# Minibinder design against ribosomal silencing factor RsfS

The target was the ribosomal silencing factor RsfS from Chloroflexota.

Target sequence: MAHTVVDALEEKMGESILLLELKGISIVADYYVIATGRSDRQLKALARVVAELAGQKRSAKLRDLGAQAASGWVLLDLGDVIVHLFMRGQRDHYGLEKLWSHGKVLLRVQ

Starting binder sequence: MTREEAVEQLGYVVLEAGILIGYLLDRLREARARGDDEEAEELEEAILSSIERIARRASRKAEQVLEEYLQ

Co-folded model of the target and the binder:
């Protein structure tokens, strides 16, 4: 699932994609995928692709993605995989990647 | 691993869980403000499910550490 998410984000031109393995460390998930979108429209498009891969096609969930993309940060919980999508400014502002500094970097796509 | 490194890692593990739950709580507040009862109910279920998952993972992690440490 995690590599499939990365492939889909890369196909939709997501930027600065980071795949982290925290299996055995995290109490939340086994893998984290962090990526950047260039605009709120692209962030929403990236979020929709990820939600579709996870089978999350309910209209209520899709409506919420638009509001979250407009804020510049979308979190999608796929169970064993957590996906964080940021606008670049918000990614730098929150600096959340340090929380996963104990994780193993499996892949980094610029 | 030093004691200092272990404390820092455990702190970040707890913050990680707090970030997920806090994000969902913020979404729940917004759904309620919009009057979107369907989304609010789904978010409530997601929060409870996430707490259960976190608790289960934390328990399993503690068992693994104790087994390795007590050898």
């Amino acid at each position: 699932m995690a590599h499939t998410v990365v492939d889909a984000l890369e196909e939709k031109m997501g930027e600065s994609i980071l795949l982290l393995e925290l299996k055995g460390i995290s109490i939340v998930a086994d893998y984290y995928v962090i990526a950047t979108g260039r605009s709120d429209r692209q962030l929403k498009a990236l979020a929709r692709v990820v939600a579709e891969l996870a089978g999350q096609k309910r209209s209520a969930k899709l409506r919420d993605l638009g509001a979250q993309a407009a804020s510049g940060w979308v979190l999608l919980d796929l169970g064993d995989v957590i996906v964080h999508l940021f606008m670049r400014g918000q990614r730098d502002h929150y600096g959340l990647e340090k929380l996963w500094s104990h994780g193993k970097v499996l892949l980094r796509v610029q | 691993m030093t004691r200092e490194e272990a404390v820092e890692q455990l702190g970040y593990v707890v913050l990680e869980a707090g970030i997920l739950i806090g994000y969902l709580l913020d979404r729940l507040r917004e759904a309620r403000a919009r009057g979107d009862d369907e989304e609010a109910e789904e978010l409530e279920e997601a929060i409870l499910s996430s707490i259960e998952r976190i608790a289960r993972r934390a328990s399993r992690k503690a068992e693994q550490v104790l087994e390795e440490y007590l050898q």

All structures and binding effects described here were computed, and none was measured.

## The edge near target Asp64

Round 1 introduced R27Q into the starting design, the first parent sequence. The binder's Arg27, on helix 1, had formed a salt bridge with target Asp64 and leaned on Gln68. Predicted affinity fell, and the mutation was dropped. Glutamine only grazed Gln68, and losing the charge pair with Asp64 was the likely cost.

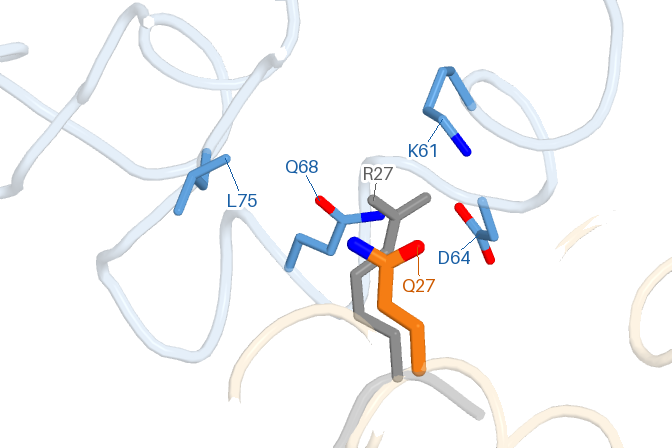
R27Q beside target Asp64 and Gln68, with the old side chain in gray, the new one in orange and target residues in blue. Here and below, any dashes link polar atoms that lie close in one sampled model; the text goes by what most predictions agree on, which may be fewer bonds.

## The site around target Ser26 and Tyr32

Round 2 tested E16I. Glu16, midway along the binder's helix 1, had hydrogen bonded to target Ser26 and Tyr32 while resting against Val28 and Trp100. The variant ranked far worse, with no reliable bound structure. Isoleucine can make neither hydrogen bond, which suggested that hydrophobic contact was not enough here.

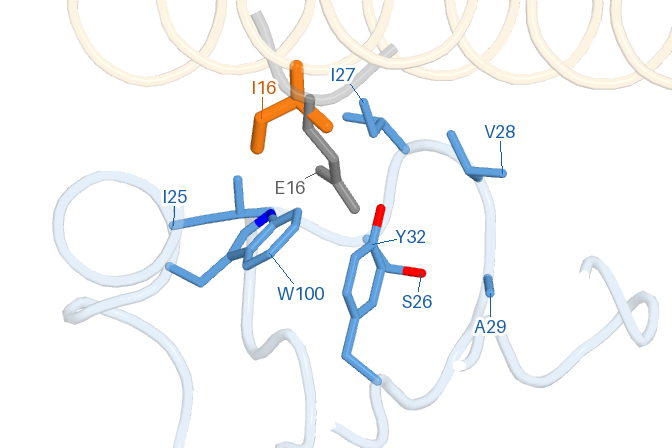
E16I with target Ser26, Val28, Tyr32 and Trp100.

Round 3 combined E16W, at the same hydrogen-bonding position, with R34K, where the binder's arginine had only brushed target Asp64. Predicted affinity fell sharply, and the complex could not be modelled with confidence. Tryptophan, bulky and lacking a carboxylate, was the likelier cause, although the mutations were not separated.

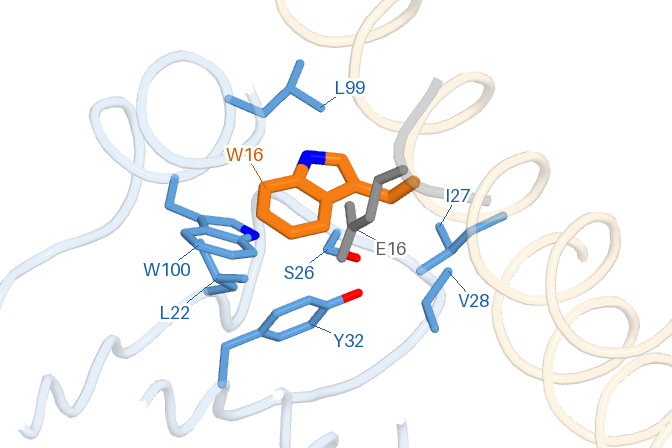
E16W with target Ser26, Val28, Tyr32 and Trp100.

In round 4, E16R again replaced the partner of target Ser26 and Tyr32. It came with E39Q on helix 2, where Glu39 had lain against target Ala60 and the like-charged Asp64. This pair ranked far worse and gave no dependable pose. Arginine donates hydrogen bonds where glutamate accepts them, a plausible mismatch that may have hidden any effect of Gln39.

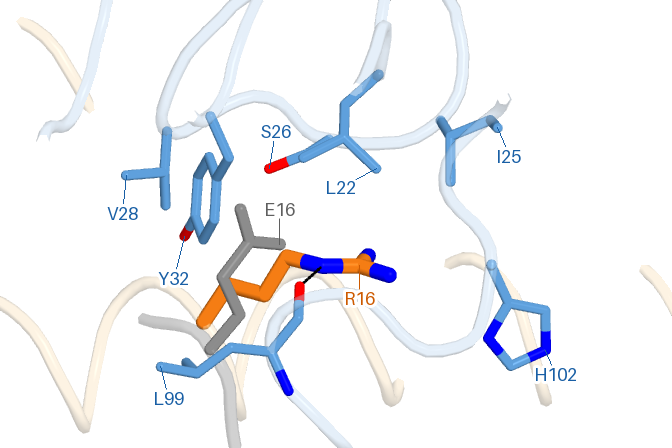
E16R with target Ser26, Val28 and Tyr32.

## Helix 1 along target Trp73 and Leu99

Round 5 paired I19P with K61E. The binder's Ile19 had nestled against target Trp73, Leu96 and Leu99, and its Lys61, on helix 2, had hydrogen bonded to the backbone of target Gly24. Predicted affinity dropped steeply, and placement on the target became uncertain. Proline probably disrupted helix 1, though the charge reversal may have contributed.

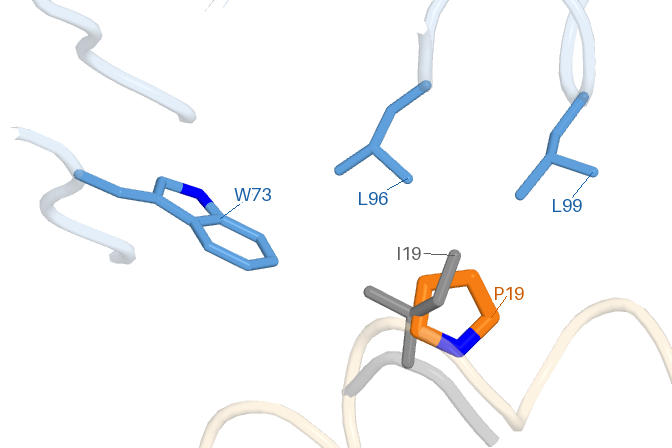
I19P with target Trp73, Leu96 and Leu99.

Round 6 made Y12G and Y23H. The binder's Tyr12 had touched target Leu99 and His102, while Tyr23 had covered Trp73 through Leu75 and hydrogen bonded to Gln68 and the backbone of Trp73 and Leu75. The design ranked worse. Gly12 made no lasting contact, and His23 kept the Gln68 bond but lost both backbone bonds. Either loss could have mattered, as could glycine's tendency to loosen a helix.

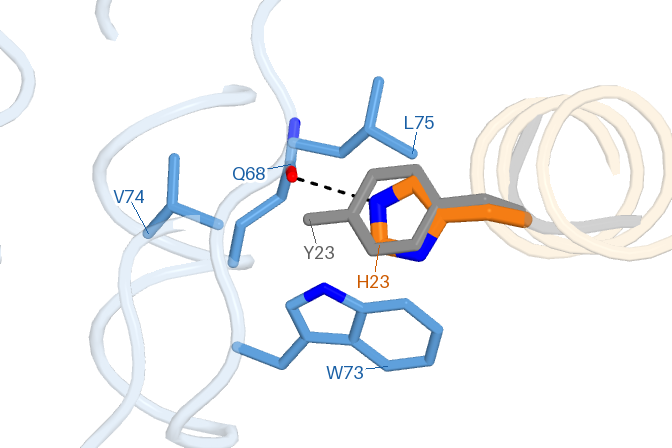
Y23H with target Gln68, Trp73, Val74 and Leu75.

## The target's Gly24 to Asp30 loop and the Ala60 patch

The mutations in round 7 were E39D, next to target Ala60 and Asp64, and R57Y. The binder's Arg57, on helix 2, had stretched along target Ile27, Val28 and Ala29 and formed salt bridges with Asp30 and Asp80. Predicted affinity fell a long way, and no convincing complex emerged. Tyrosine could not replace those salt bridges, and Asp39 kept a negative charge near Asp64, so both were suspect.

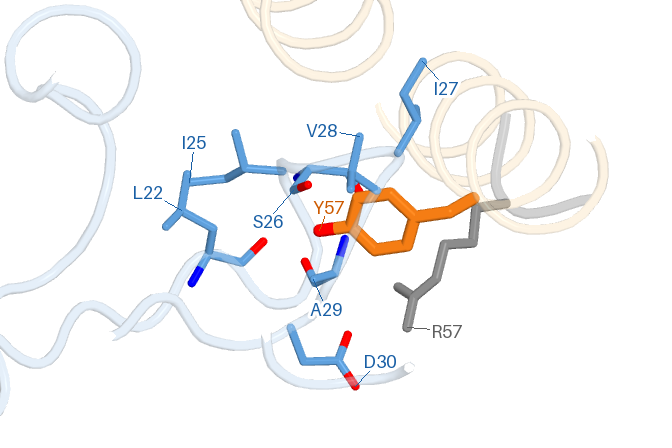
R57Y, laid onto the parent's pose, with target Ile27, Val28, Ala29 and Asp30.

Round 8 took away the same arginine with R57D and added V13E, where the binder's valine had sat against target Ile25 and Ile27. The result ranked far worse, without a trustworthy pose. Asp57 would have faced acidic residues and Glu13 hydrophobic ones, and either could explain the fall.

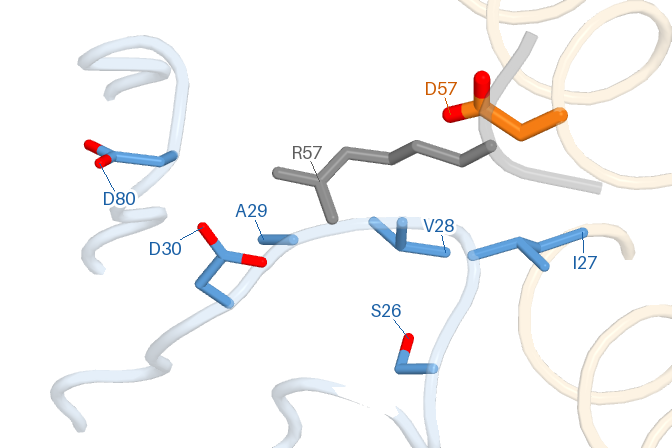
R57D with target Ile27, Val28, Asp30 and Asp80.

Round 9 tested E39V alone, replacing the binder glutamate that lay on target Ala60 and close to the negative Asp64. Predicted affinity rose, and this design became the parent sequence. Valine touched the same residues, probably gaining by removing the repulsion and offering Ala60 a nonpolar neighbour. The gain came even though the binder's Tyr23 lost its hold on target Val74 and the Leu75 backbone.

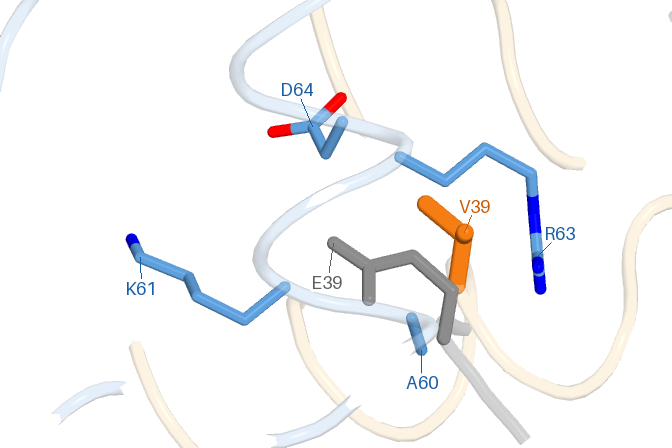
E39V with target Ala60 and Asp64.

Round 10 brought L15Q and K61H. In the parent sequence, Leu15 had rested on target Leu99, and Lys61 on target Gly24 and Ile27. The ranking stayed about level, and neither mutation was kept. Gln15 still reached Leu99 and His61 lay against Ser26 and Ile27, suggesting some tolerance at both positions.

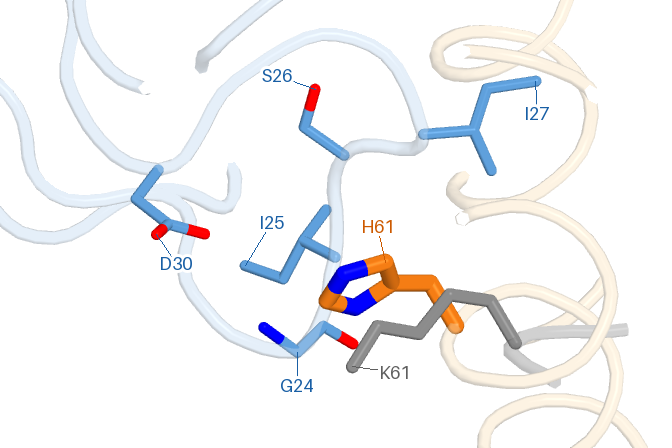
K61H with target Gly24, Ser26 and Ile27.

Round 11 joined E16Q to R27D, altering the binder's hydrogen-bond partner for target Ser26 and Tyr32 and its salt-bridge partner for Asp64. Predicted affinity fell heavily, and the binding mode was unresolved. Even glutamine might be an inadequate substitute for Glu16, but Asp27 would also have repelled Asp64, so the cause remained open.

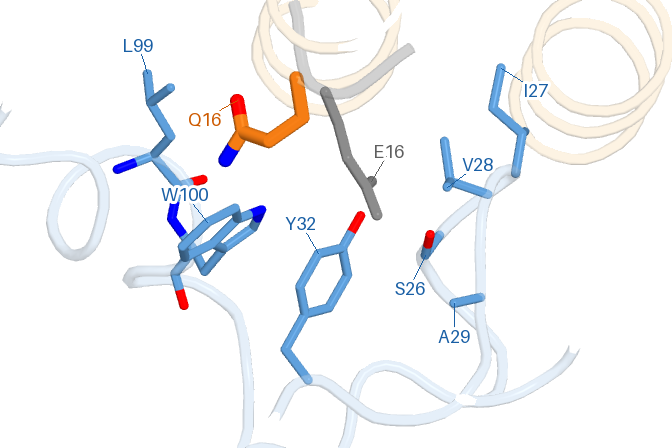
E16Q, laid onto the parent's pose, with target Ser26, Val28, Tyr32 and Trp100.

## The surface around target Ile27 and Leu75

Round 12 made V13A and L20F on helix 1. The binder's Val13 had contacted target Ile27, and Leu20 only Leu75. The pair ranked better and was carried forward. Ala13 still met Ile27, while Phe20 spread across Val28, Leu75, Asp77 and Ile82. The ring probably filled a largely hydrophobic hollow more completely, although it was never tested without Ala13.

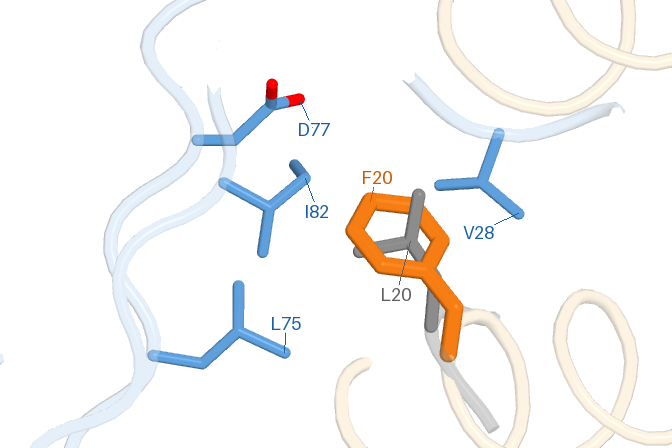
L20F with target Val28, Leu75, Asp77 and Ile82.

Round 13 combined Y23R and K61L. The binder's Tyr23 had lain on target Trp73 and Leu75, hydrogen bonding to Gln68 and the Trp73 backbone. Its Lys61 had bonded to the Gly24 backbone and touched Ile25 and Ile27. Predicted affinity rose, giving a new parent sequence. Arg23 traded Gln68 for a hydrogen bond to Ser71 and kept the Trp73 and Leu75 contacts. Leu61 settled on Ile27, and the binder's Gln9 picked up the Gly24 bond. Both new side chains seemed to suit their surroundings, and neither could be credited alone.

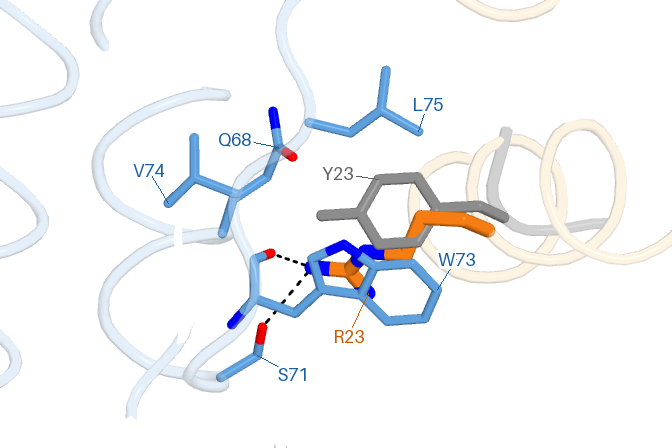
Y23R with target Gln68, Ser71, Trp73 and Leu75.

In round 14 the mutations were I19K and I54V. The binder's Ile19 had pressed against target Leu96 and Leu99, and Ile54, on helix 2, against Ile27 and Val28. The variant ranked far worse and had no well-defined pose. A charge among the leucines seemed the harsher change, though the shorter valine may also have left a gap.

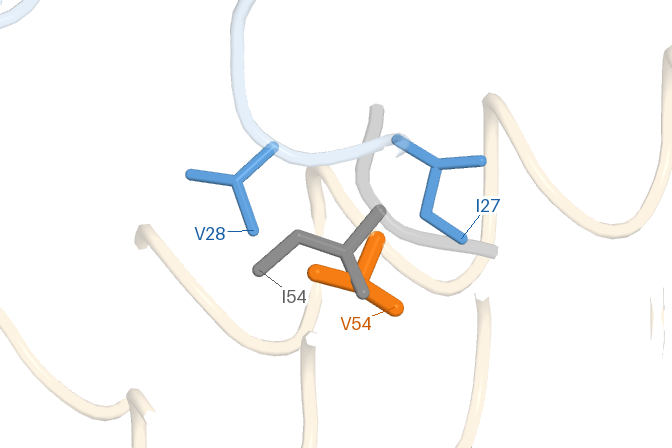
I54V with target Ile27 and Val28.

## The flanks near target Asp77 and His102

Round 15 tried A46E at a helix 2 position that had made no consistent contact with the target. Predicted affinity barely moved, so the parent sequence stood. Glu46 formed a salt bridge with target Lys61 but also approached Asp77, and the attraction and repulsion may have cancelled.

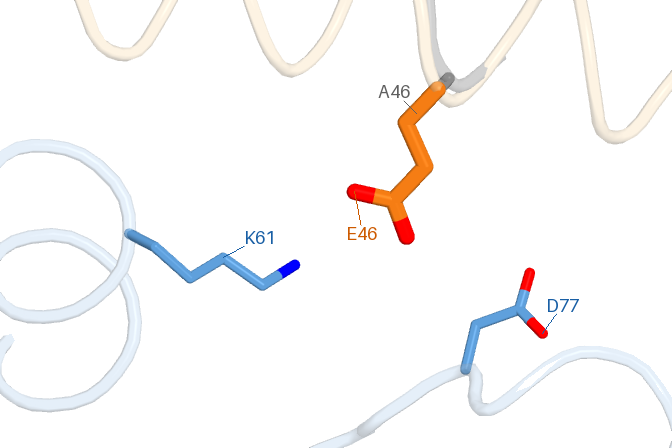
A46E between target Lys61 and Asp77.

Round 16 repeated A46E together with Y12N, where the binder's tyrosine by then only skimmed target Leu99. This design ranked about the same and was not adopted. Glu46 again sat between target Lys61 and Asp77, and Asn12 lightly touched Leu99 and His102. The ring at position 12 apparently contributed little in this background.

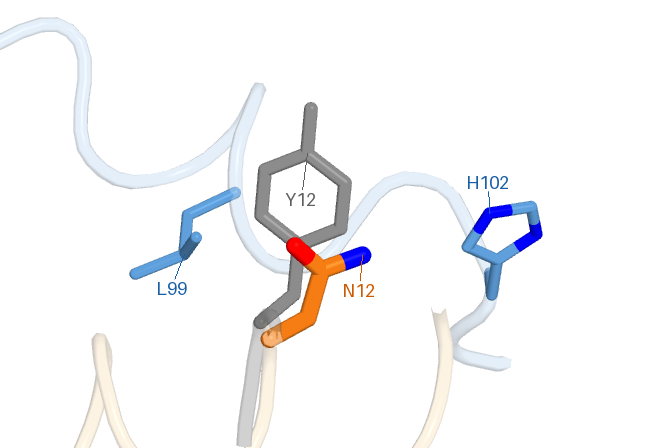
Y12N with target Leu99 and His102.

Round 17 paired R23L with R53H. Besides lying on target Trp73 and Leu75, the binder's Arg23 had hydrogen bonded to Ser71 and the Trp73 backbone. Arg53, on helix 2, had bonded to the Val28 backbone and formed a salt bridge with Asp77. Predicted affinity fell sharply, and the parent sequence was retained. Leu23 kept only the nonpolar contacts, His53 made only glancing ones, and the binder's Arg27 lost its bridge to Asp64. These combined polar losses probably explained the drop.

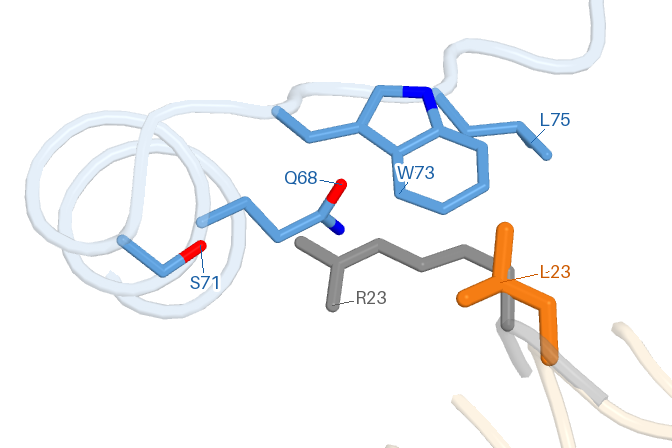
R23L with target Ser71, Trp73 and Leu75.

## The whole interface

The best design came from round 13 and carried V13A, L20F, Y23R, E39V and K61L. It ranked far better than the start, and its interface was predicted with confidence.

Final binder sequence: MTREEAVEQLGYAVLEAGIFIGRLLDRLREARARGDDEVAEELEEAILSSIERIARRASRLAEQVLEEYLQ

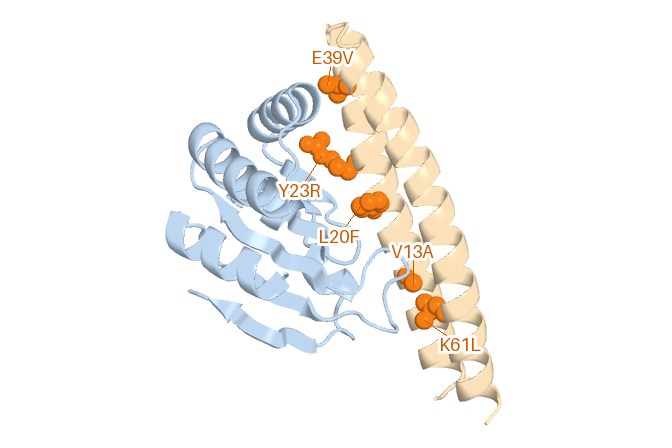
The final complex, with the target in pale blue, the binder in pale orange and side chains that differ from the start as orange spheres.

The predictions favored a hydrophobic centre. The binder's Ala13, Ala17, Ile54, Ala58 and Leu61 surrounded target Ile27, Phe20 covered Val28, Leu75 and Ile82, and Ile19 met Leu96 and Leu99. Within it, they favored glutamate at position 16, bonded to target Ser26 and Tyr32. Every design without it ranked far worse, though only isoleucine was tested alone.

Around the centre, the predictions favored long, basic side chains: Arg27 for target Asp64, Arg53 for Asp77, Arg57 for Asp30, and Arg23 for Ser71 and the Trp73 backbone. Of these, only Arg27 was changed in isolation. Position 39 did better with nonpolar valine than with glutamate, while positions 12, 15 and 46 tolerated the polar residues tried without a net gain.

The changes to avoid, on these predictions, were replacing Glu16, removing the interface arginines and placing acids beside the target's aspartates. Paired mutations also argued against charges at positions 13 and 19, and against proline or glycine within helix 1.